The target was shikimate kinase from Coprobacillaceae, an enzyme of the pathway that supplies aromatic amino acids. Its site comprised an exposed strand edge with the neighbouring loops and helices, and the binder was a 69-residue minibinder. All structures and binding effects described here were predicted by computation, and none was measured.

Target sequence: MKNIVLIGMMGCGKTTISKLLGKRISKLVIDTDEYIVNKYHQTIDDMFVIGEDYFRENETNVCKEIANLNGYIISTGGGIVLNPLNIKYLKKNGIIVFIDRPLNNIKEDVDISSRPLLKEGSDKLDKLYDQRYQLYLDACDFHLINDDSLEVVTERLVKLLKNENNL

Starting binder sequence: MELEFNPFTIYAFDENDEELESVILYYDFEDGDEAEVVRAAIEDIKKLQGDDVKRFEVRFGTERVDNRR

In the starting model, binder Tyr26 paired its backbone with target Val29. Binder Phe8, Val23 and Leu25 covered a hydrophobic patch formed by target Leu28, Ile30 and Tyr35, while binder Leu3 and Phe5 lay against the target helix bearing Leu20.

Engineered into the starting design, E21Y/V23L/I24T/Q49F loosened predicted binding. Binder Glu21 had formed a salt bridge with target Lys39, whereas Tyr21 found no stable partner. Binder Leu23 kept the valine's contacts, Thr24 remained peripheral, and Phe49 settled against target Tyr35. The added packing apparently did not offset the losses.

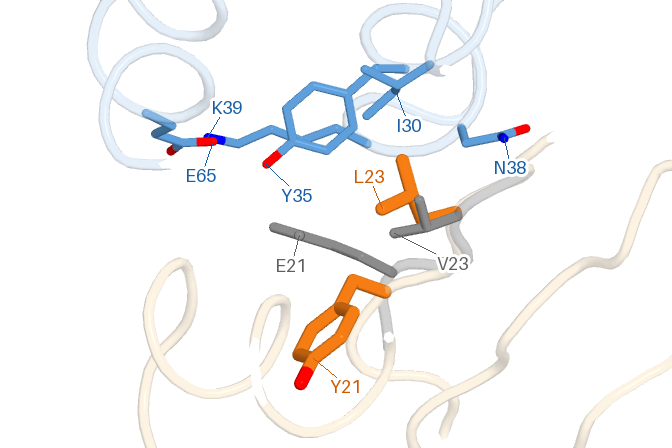
V23L and E21Y are shown near target Ile30, Tyr35 and Lys39, with old side chains in gray, new ones in orange and target residues in blue. Each close-up shows one of several predicted models, with close polar atoms joined by dashes; the description keeps to bonds found in a majority of the models.

Computed against the starting design, A41E/D44Y was strongly negative for binding. Binder Asp44 had hydrogen-bonded to target Tyr72, and Ala41 had grazed target Leu28 and Tyr72. The mutant could not be placed reliably, so crowding by the larger side chains was only a possible cause.

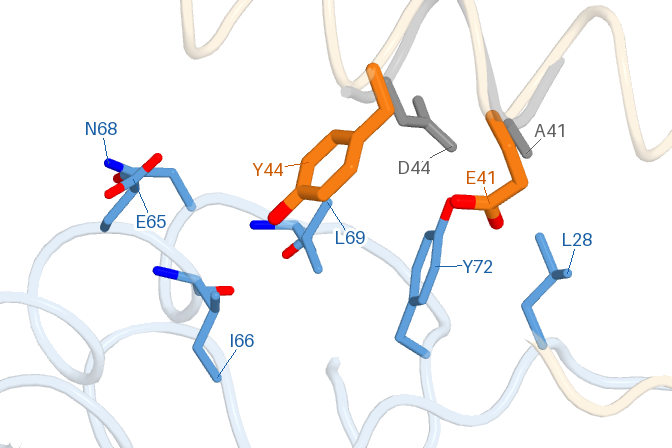
D44Y and A41E are laid onto the earlier pose near target Leu28, Leu69 and Tyr72.

The binder with L20N/L48R/Q49I/R69Y was expected to bind far less avidly than the starting design. No dependable complex emerged. Of the replaced residues, only Leu48 had packed firmly, against target Glu65 and Leu69, and a charged arginine may have suited that leucine poorly.

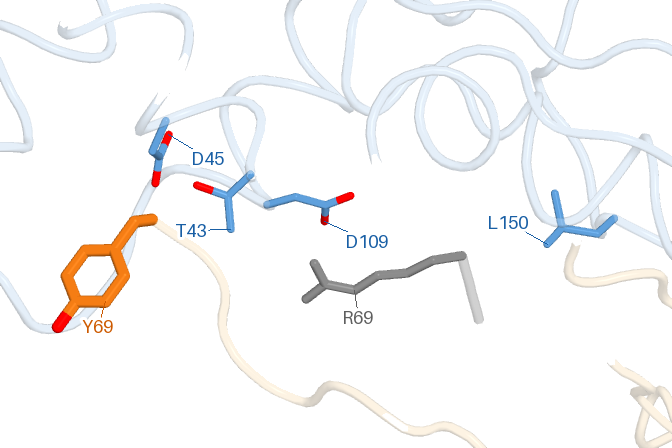
R69Y is laid onto the earlier pose near target Asp109 and Leu150.

The sequence containing L25W/D28E was predicted to bind much more loosely. Binder Trp25 retained target Leu28 and Ile30 and also reached Tyr72, while Glu28 lay against target Lys23 as the aspartate had. These contacts did not explain the loss.

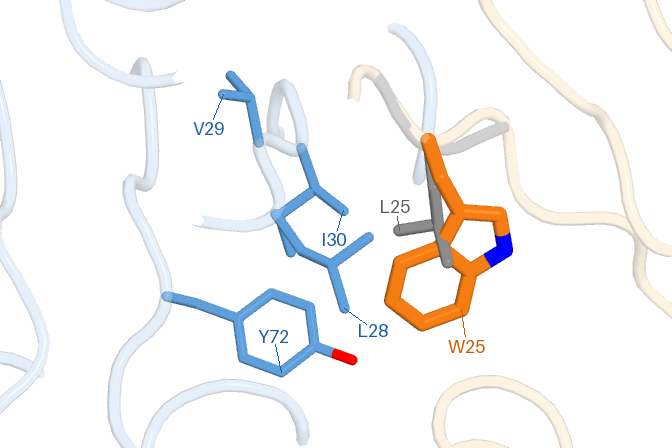
L25W is shown with target Leu28, Ile30 and Tyr72.

Introduced into the starting design, Y27R/E30P weakened modelled binding. Binder Tyr27 had spanned target Ser26, Lys27 and Leu28, but Arg27 no longer touched the lysine, perhaps because both were positively charged. Pro30 gave up a marginal contact with target Ser26, and binder Phe5 lost target Thr16.

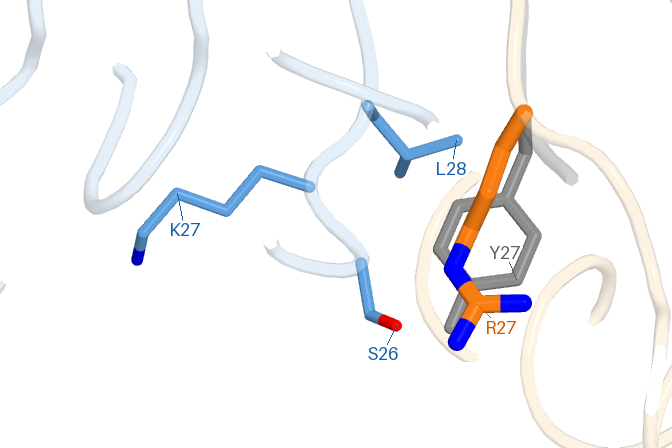
Y27R is shown with target Ser26, Lys27 and Leu28.

For F8Y/L48Y, the computed outcome was strongly negative for binding. Binder Phe8 had rested on target Leu28, and Leu48 on target Glu65 and Leu69. Each tyrosine added bulk and a hydroxyl that would be costly to bury, although the mutant's position was too uncertain to confirm this explanation.

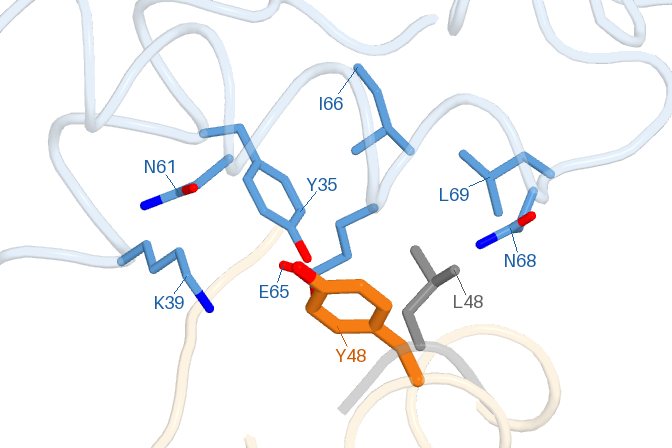
L48Y is laid onto the earlier pose near target Glu65 and Leu69.

The binder with F8K/I24V/A41F/D44N was expected to bind far less avidly than the starting design. Its binding mode was unresolved. Lys8 put a charge where phenylalanine had covered target Leu28, a plausible penalty, but the substitutions at binder positions 41 and 44 also altered the surface facing target Tyr72.

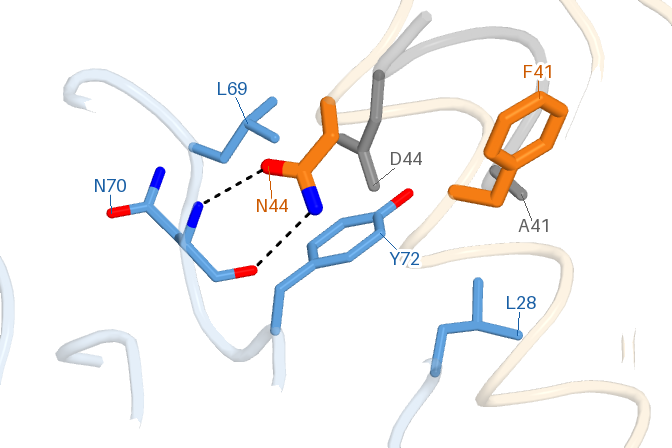
D44N and A41F are shown with target Leu28, Leu69 and Tyr72.

The sequence containing F5V/D44F/Q49R/R69K bound much more loosely in the prediction. Binder Phe5 had covered target Thr16, Lys19, Leu20 and Lys23, whereas the smaller Val5 reached only Lys19. Phe44 met target Leu69 but lacked the hydrogen bond to Tyr72. Arg49 approached the like-charged target Lys39, which lost its salt bridge with binder Glu21. New backbone hydrogen bonds from binder Lys69 to target Gly13 and Lys14 evidently did not compensate.

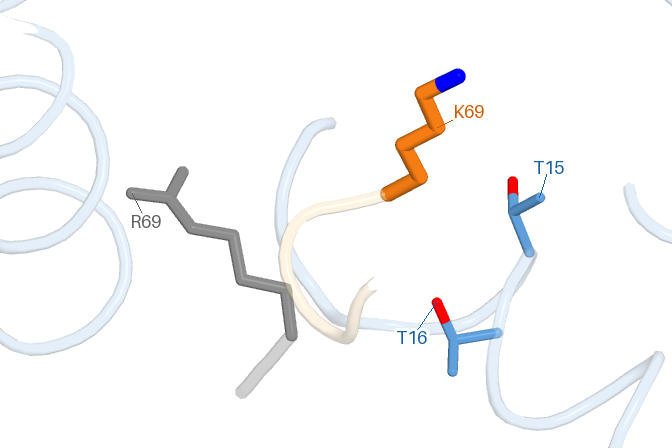
R69K is shown near target Thr15 and Thr16, with the old binder laid onto the new pose.

Engineered into the starting design, Y26F/N67D loosened predicted binding. Binder Phe26 kept the backbone pairing with target Val29 but, lacking a hydroxyl, lost the hydrogen bond to target Glu34. Asp67 brought negative charge to a position that had bordered target Glu151. Either could have contributed. Elsewhere, binder Phe5 lost target Lys23, and Arg69 gained a backbone hydrogen bond with target Thr16.

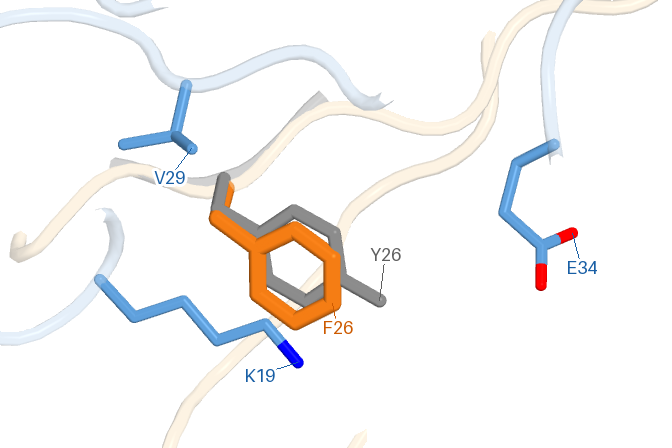
Y26F is shown with target Lys19, Val29 and Glu34.

Computed against the starting design, A41E/E63N was strongly negative for binding. No reliable arrangement was found. Neutral Asn63 could not reproduce the salt bridge from binder Glu63 to target Lys19, but A41E had also appeared in an earlier large loss, so the cause remained ambiguous.

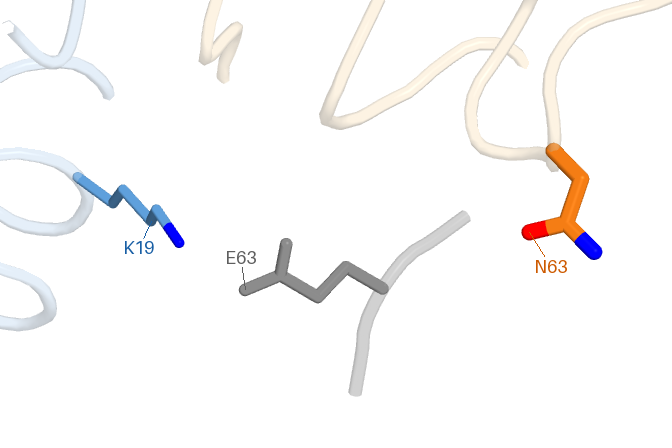
E63N is laid onto the earlier pose beside target Lys19.

The binder with F5Y/L25A/D44R/Q49V was expected to bind far less avidly. Its placement was uncertain. Alanine probably left target Leu28 and Ile30 less covered than binder Leu25 had, while Arg44 reversed the charge facing target Tyr72 and Tyr5 added polarity where the ring had met target Leu20.

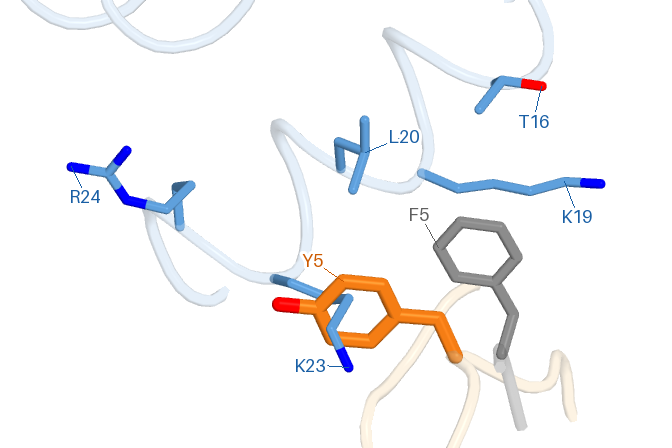
F5Y is laid onto the earlier pose near target Thr16, Lys19, Leu20 and Lys23.

The sequence containing L3Y/N67V was predicted to bind more tightly and became the best design so far. Binder Leu3 had packed only against target Leu20. Tyr3 kept that contact, extended to target Thr16 and Glu151, and hydrogen-bonded to the glutamate, consistent with a ring that covers nonpolar surface while its hydroxyl reaches a polar rim. Val67 packed against target Leu150, which asparagine had only brushed. Binder Arg69 also gained a hydrogen bond to target Asn146, although near the like-charged Arg101. Both substitutions were carried forward, their separate contributions unknown.

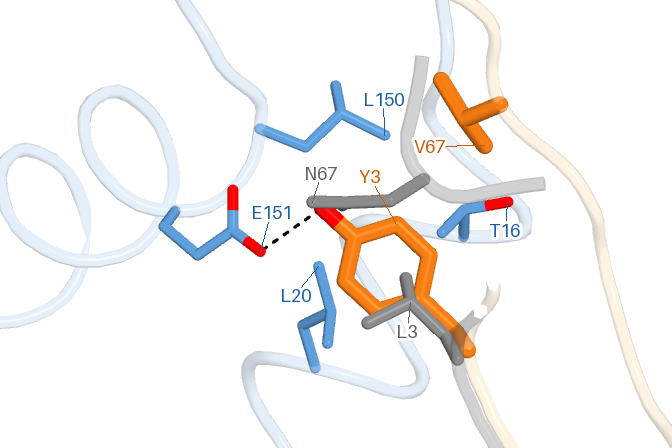
L3Y and N67V are shown with target Thr16, Leu20, Leu150 and Glu151.

Engineered into the best design so far, E21Q/E30K roughly preserved predicted binding and was not retained. Binder Gln21 exchanged the salt bridge with target Lys39 for a hydrogen bond to Tyr35, while Lys30 stayed peripheral. Binder Asp28 gained a salt bridge with target Lys23, and Val67 lost its packing against target Leu150. The gains and losses appeared to balance.

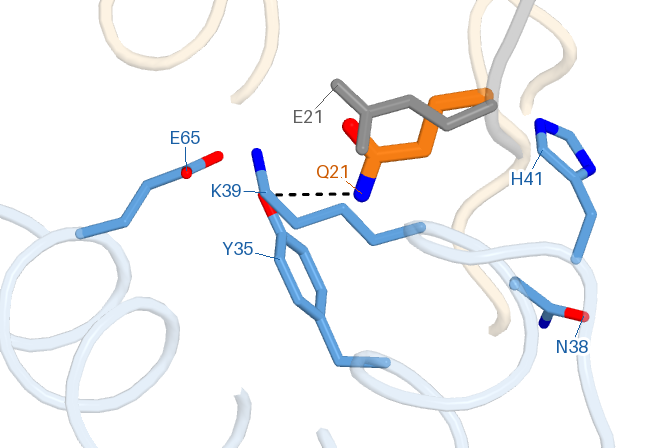
E21Q is shown with target Tyr35, Lys39 and Glu65.

For S22T/I24G/Y27L/R69Y, the computed outcome against the best design so far was strongly negative. No trustworthy complex was obtained. The substitutions removed the ring lying along target Ser26 to Leu28 and the arginine bonded to target Asn146. Flexible Gly24 may also have destabilized the binder's pairing strand.

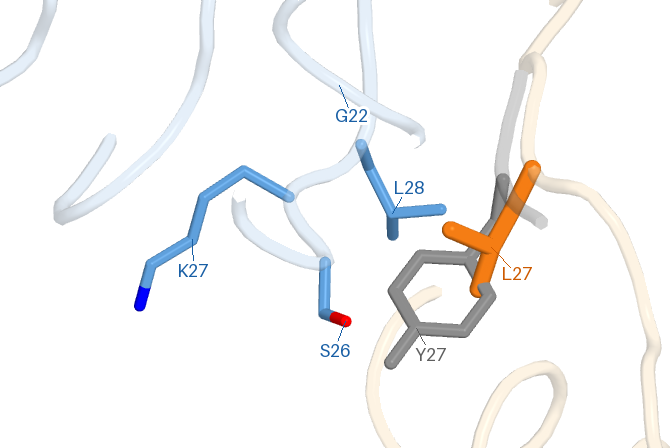
Y27L is shown with target Ser26, Lys27 and Leu28.

The binder with F8V/L25N was expected to bind far less avidly than the best design so far. Val8 no longer reached target Leu28, and Asn25 left target Leu28 and Ile30 to hydrogen-bond with Glu34. Although binder Val37 now touched Leu28, the backbone bond between binder Tyr26 and target Val29 disappeared, suggesting that hydrophobic packing had helped align the strands.

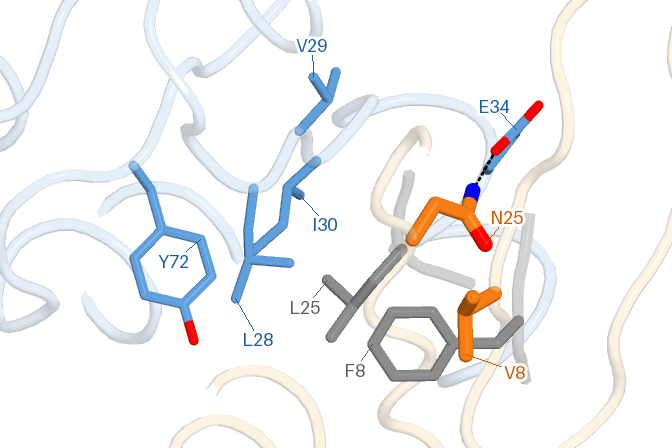
L25N and F8V are shown with target Leu28, Val29, Ile30 and Glu34.

The sequence containing E2R/E21Q/D28E/I45M was predicted to bind more tightly and was carried forward as the best design so far. Binder Glu28, longer than aspartate, added a salt bridge to its packing against target Lys23. Gln21 again traded the Lys39 salt bridge for a hydrogen bond to target Tyr35, and removed a negative charge near target Glu65. Met45 lightly touched target Leu69 and Tyr72, while Arg2 made no lasting contact. Binder Tyr26 lost its hydrogen bond to target Glu34, which therefore seemed dispensable. No single substitution could be credited, particularly as E21Q and D28E had each appeared in mutants that did not improve.

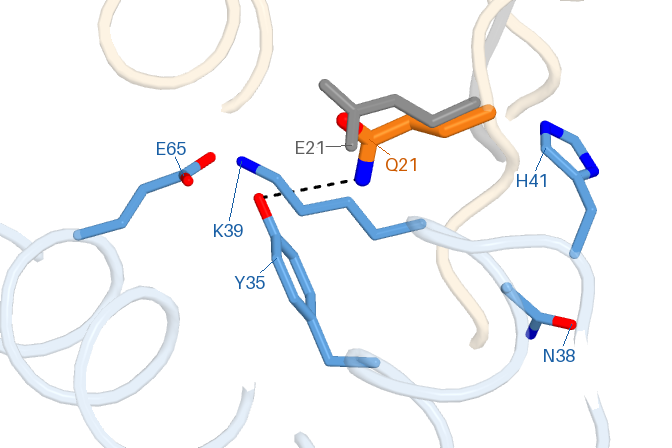
E21Q is shown among target Tyr35, Asn38, Lys39, His41 and Glu65.

Introduced into this design, F8V/L25N/Y27R/R68K greatly loosened predicted binding. Binder Val8 lost target Leu28, Asn25 lost target Ile30, and Arg27 retained only target Ser26. Binder Ile24 gained a backbone bond with target Val29, suggesting a shifted strand, and Tyr3 lost its hydrogen bond to target Glu151. New contacts, including binder Lys68 against target Ile112, were apparently insufficient.

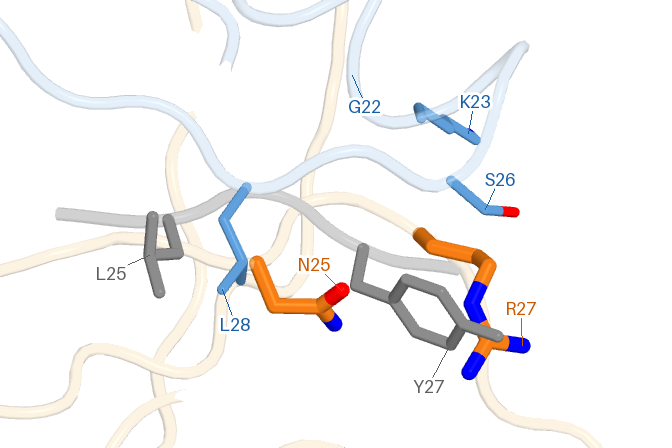
Y27R and L25N are shown near target Ser26 and Leu28, with the old binder laid onto the new pose.

Computed against the best design so far, V23M/I24Y/E30H/Q49W was strongly negative for binding. Binder Met23 kept the valine's partners, Tyr24 packed against target Glu34, and His30 and Trp49 hydrogen-bonded to target Ser26 and Tyr35, respectively. Binder Tyr3 lost target Thr16, and Glu4 lost a backbone hydrogen bond with target Lys23, but the contacts did not clearly account for so large a decline.

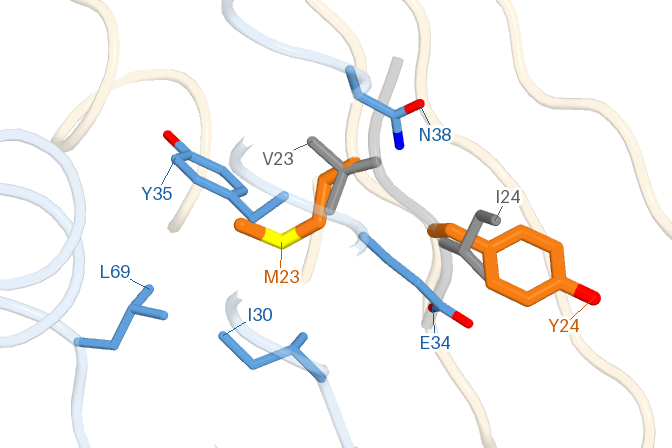
V23M and I24Y are shown with target Ile30, Glu34 and Tyr35.

The binder with S22T/Y26F/Y27F/M45R was expected to bind far less avidly than the best design so far. It could not be positioned with confidence, leaving the cause open. Binder positions 26 and 27 both lost their hydroxyls, and Arg45 placed a charge where methionine had bordered target Leu69 and Tyr72.

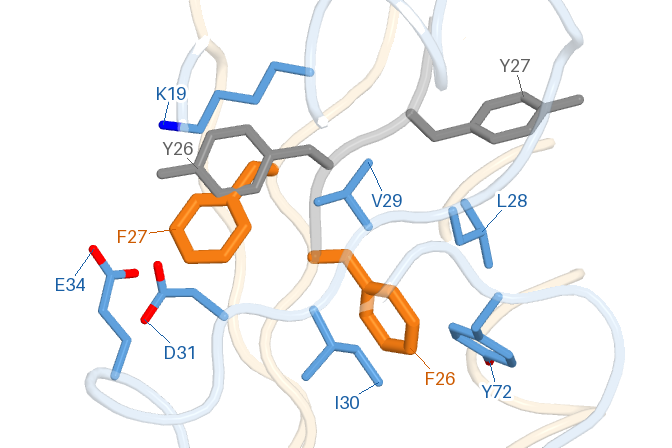
Y26F and Y27F are shown with target Lys19, Leu28, Val29 and Glu34.

The best design overall carried E2R/L3Y/E21Q/D28E/I45M/N67V. It was predicted to bind better than the starting design, and its interface was modelled with confidence.

Final binder sequence: MRYEFNPFTIYAFDENDEELQSVILYYEFEDGDEAEVVRAAIEDMKKLQGDDVKRFEVRFGTERVDVRR

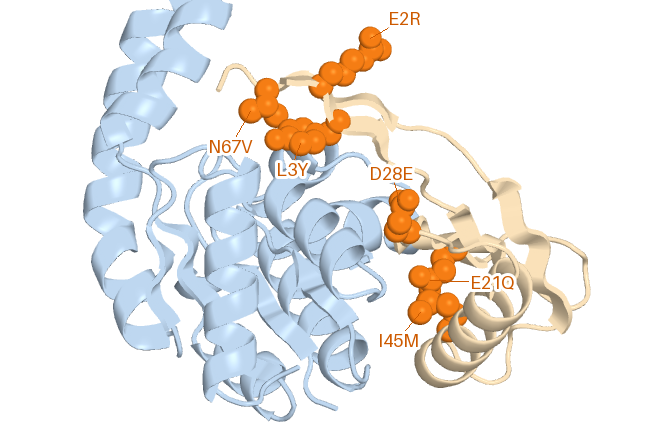
The final complex is shown with the target in pale blue, the binder in pale orange and side chains that differ from the start as orange spheres.

The predictions favored a binder that paired with target Val29 through the backbone of Tyr26 and covered target Leu28 and Ile30 with hydrophobic or aromatic side chains, here Phe8, Val23, Leu25 and Tyr27. On one flank they favored Phe5 against the target helix, Tyr3 reaching from target Leu20 to Glu151, and nonpolar Val67 on target Leu150. On the other they favored Asp44 at target Tyr72, Leu48 at target Leu69, and a polar residue at binder position 21 near target Tyr35 and Lys39. Glutamates at binder positions 28 and 63 complemented target Lys23 and Lys19.

Because every mutant combined substitutions, these preferences remained inferences. The predictions disfavored mutants that made binder positions 5, 8 or 25 smaller or more polar, replaced Tyr27, Asp44 or Leu48, or added bulk at positions 23, 25 or 41, even when new contacts appeared.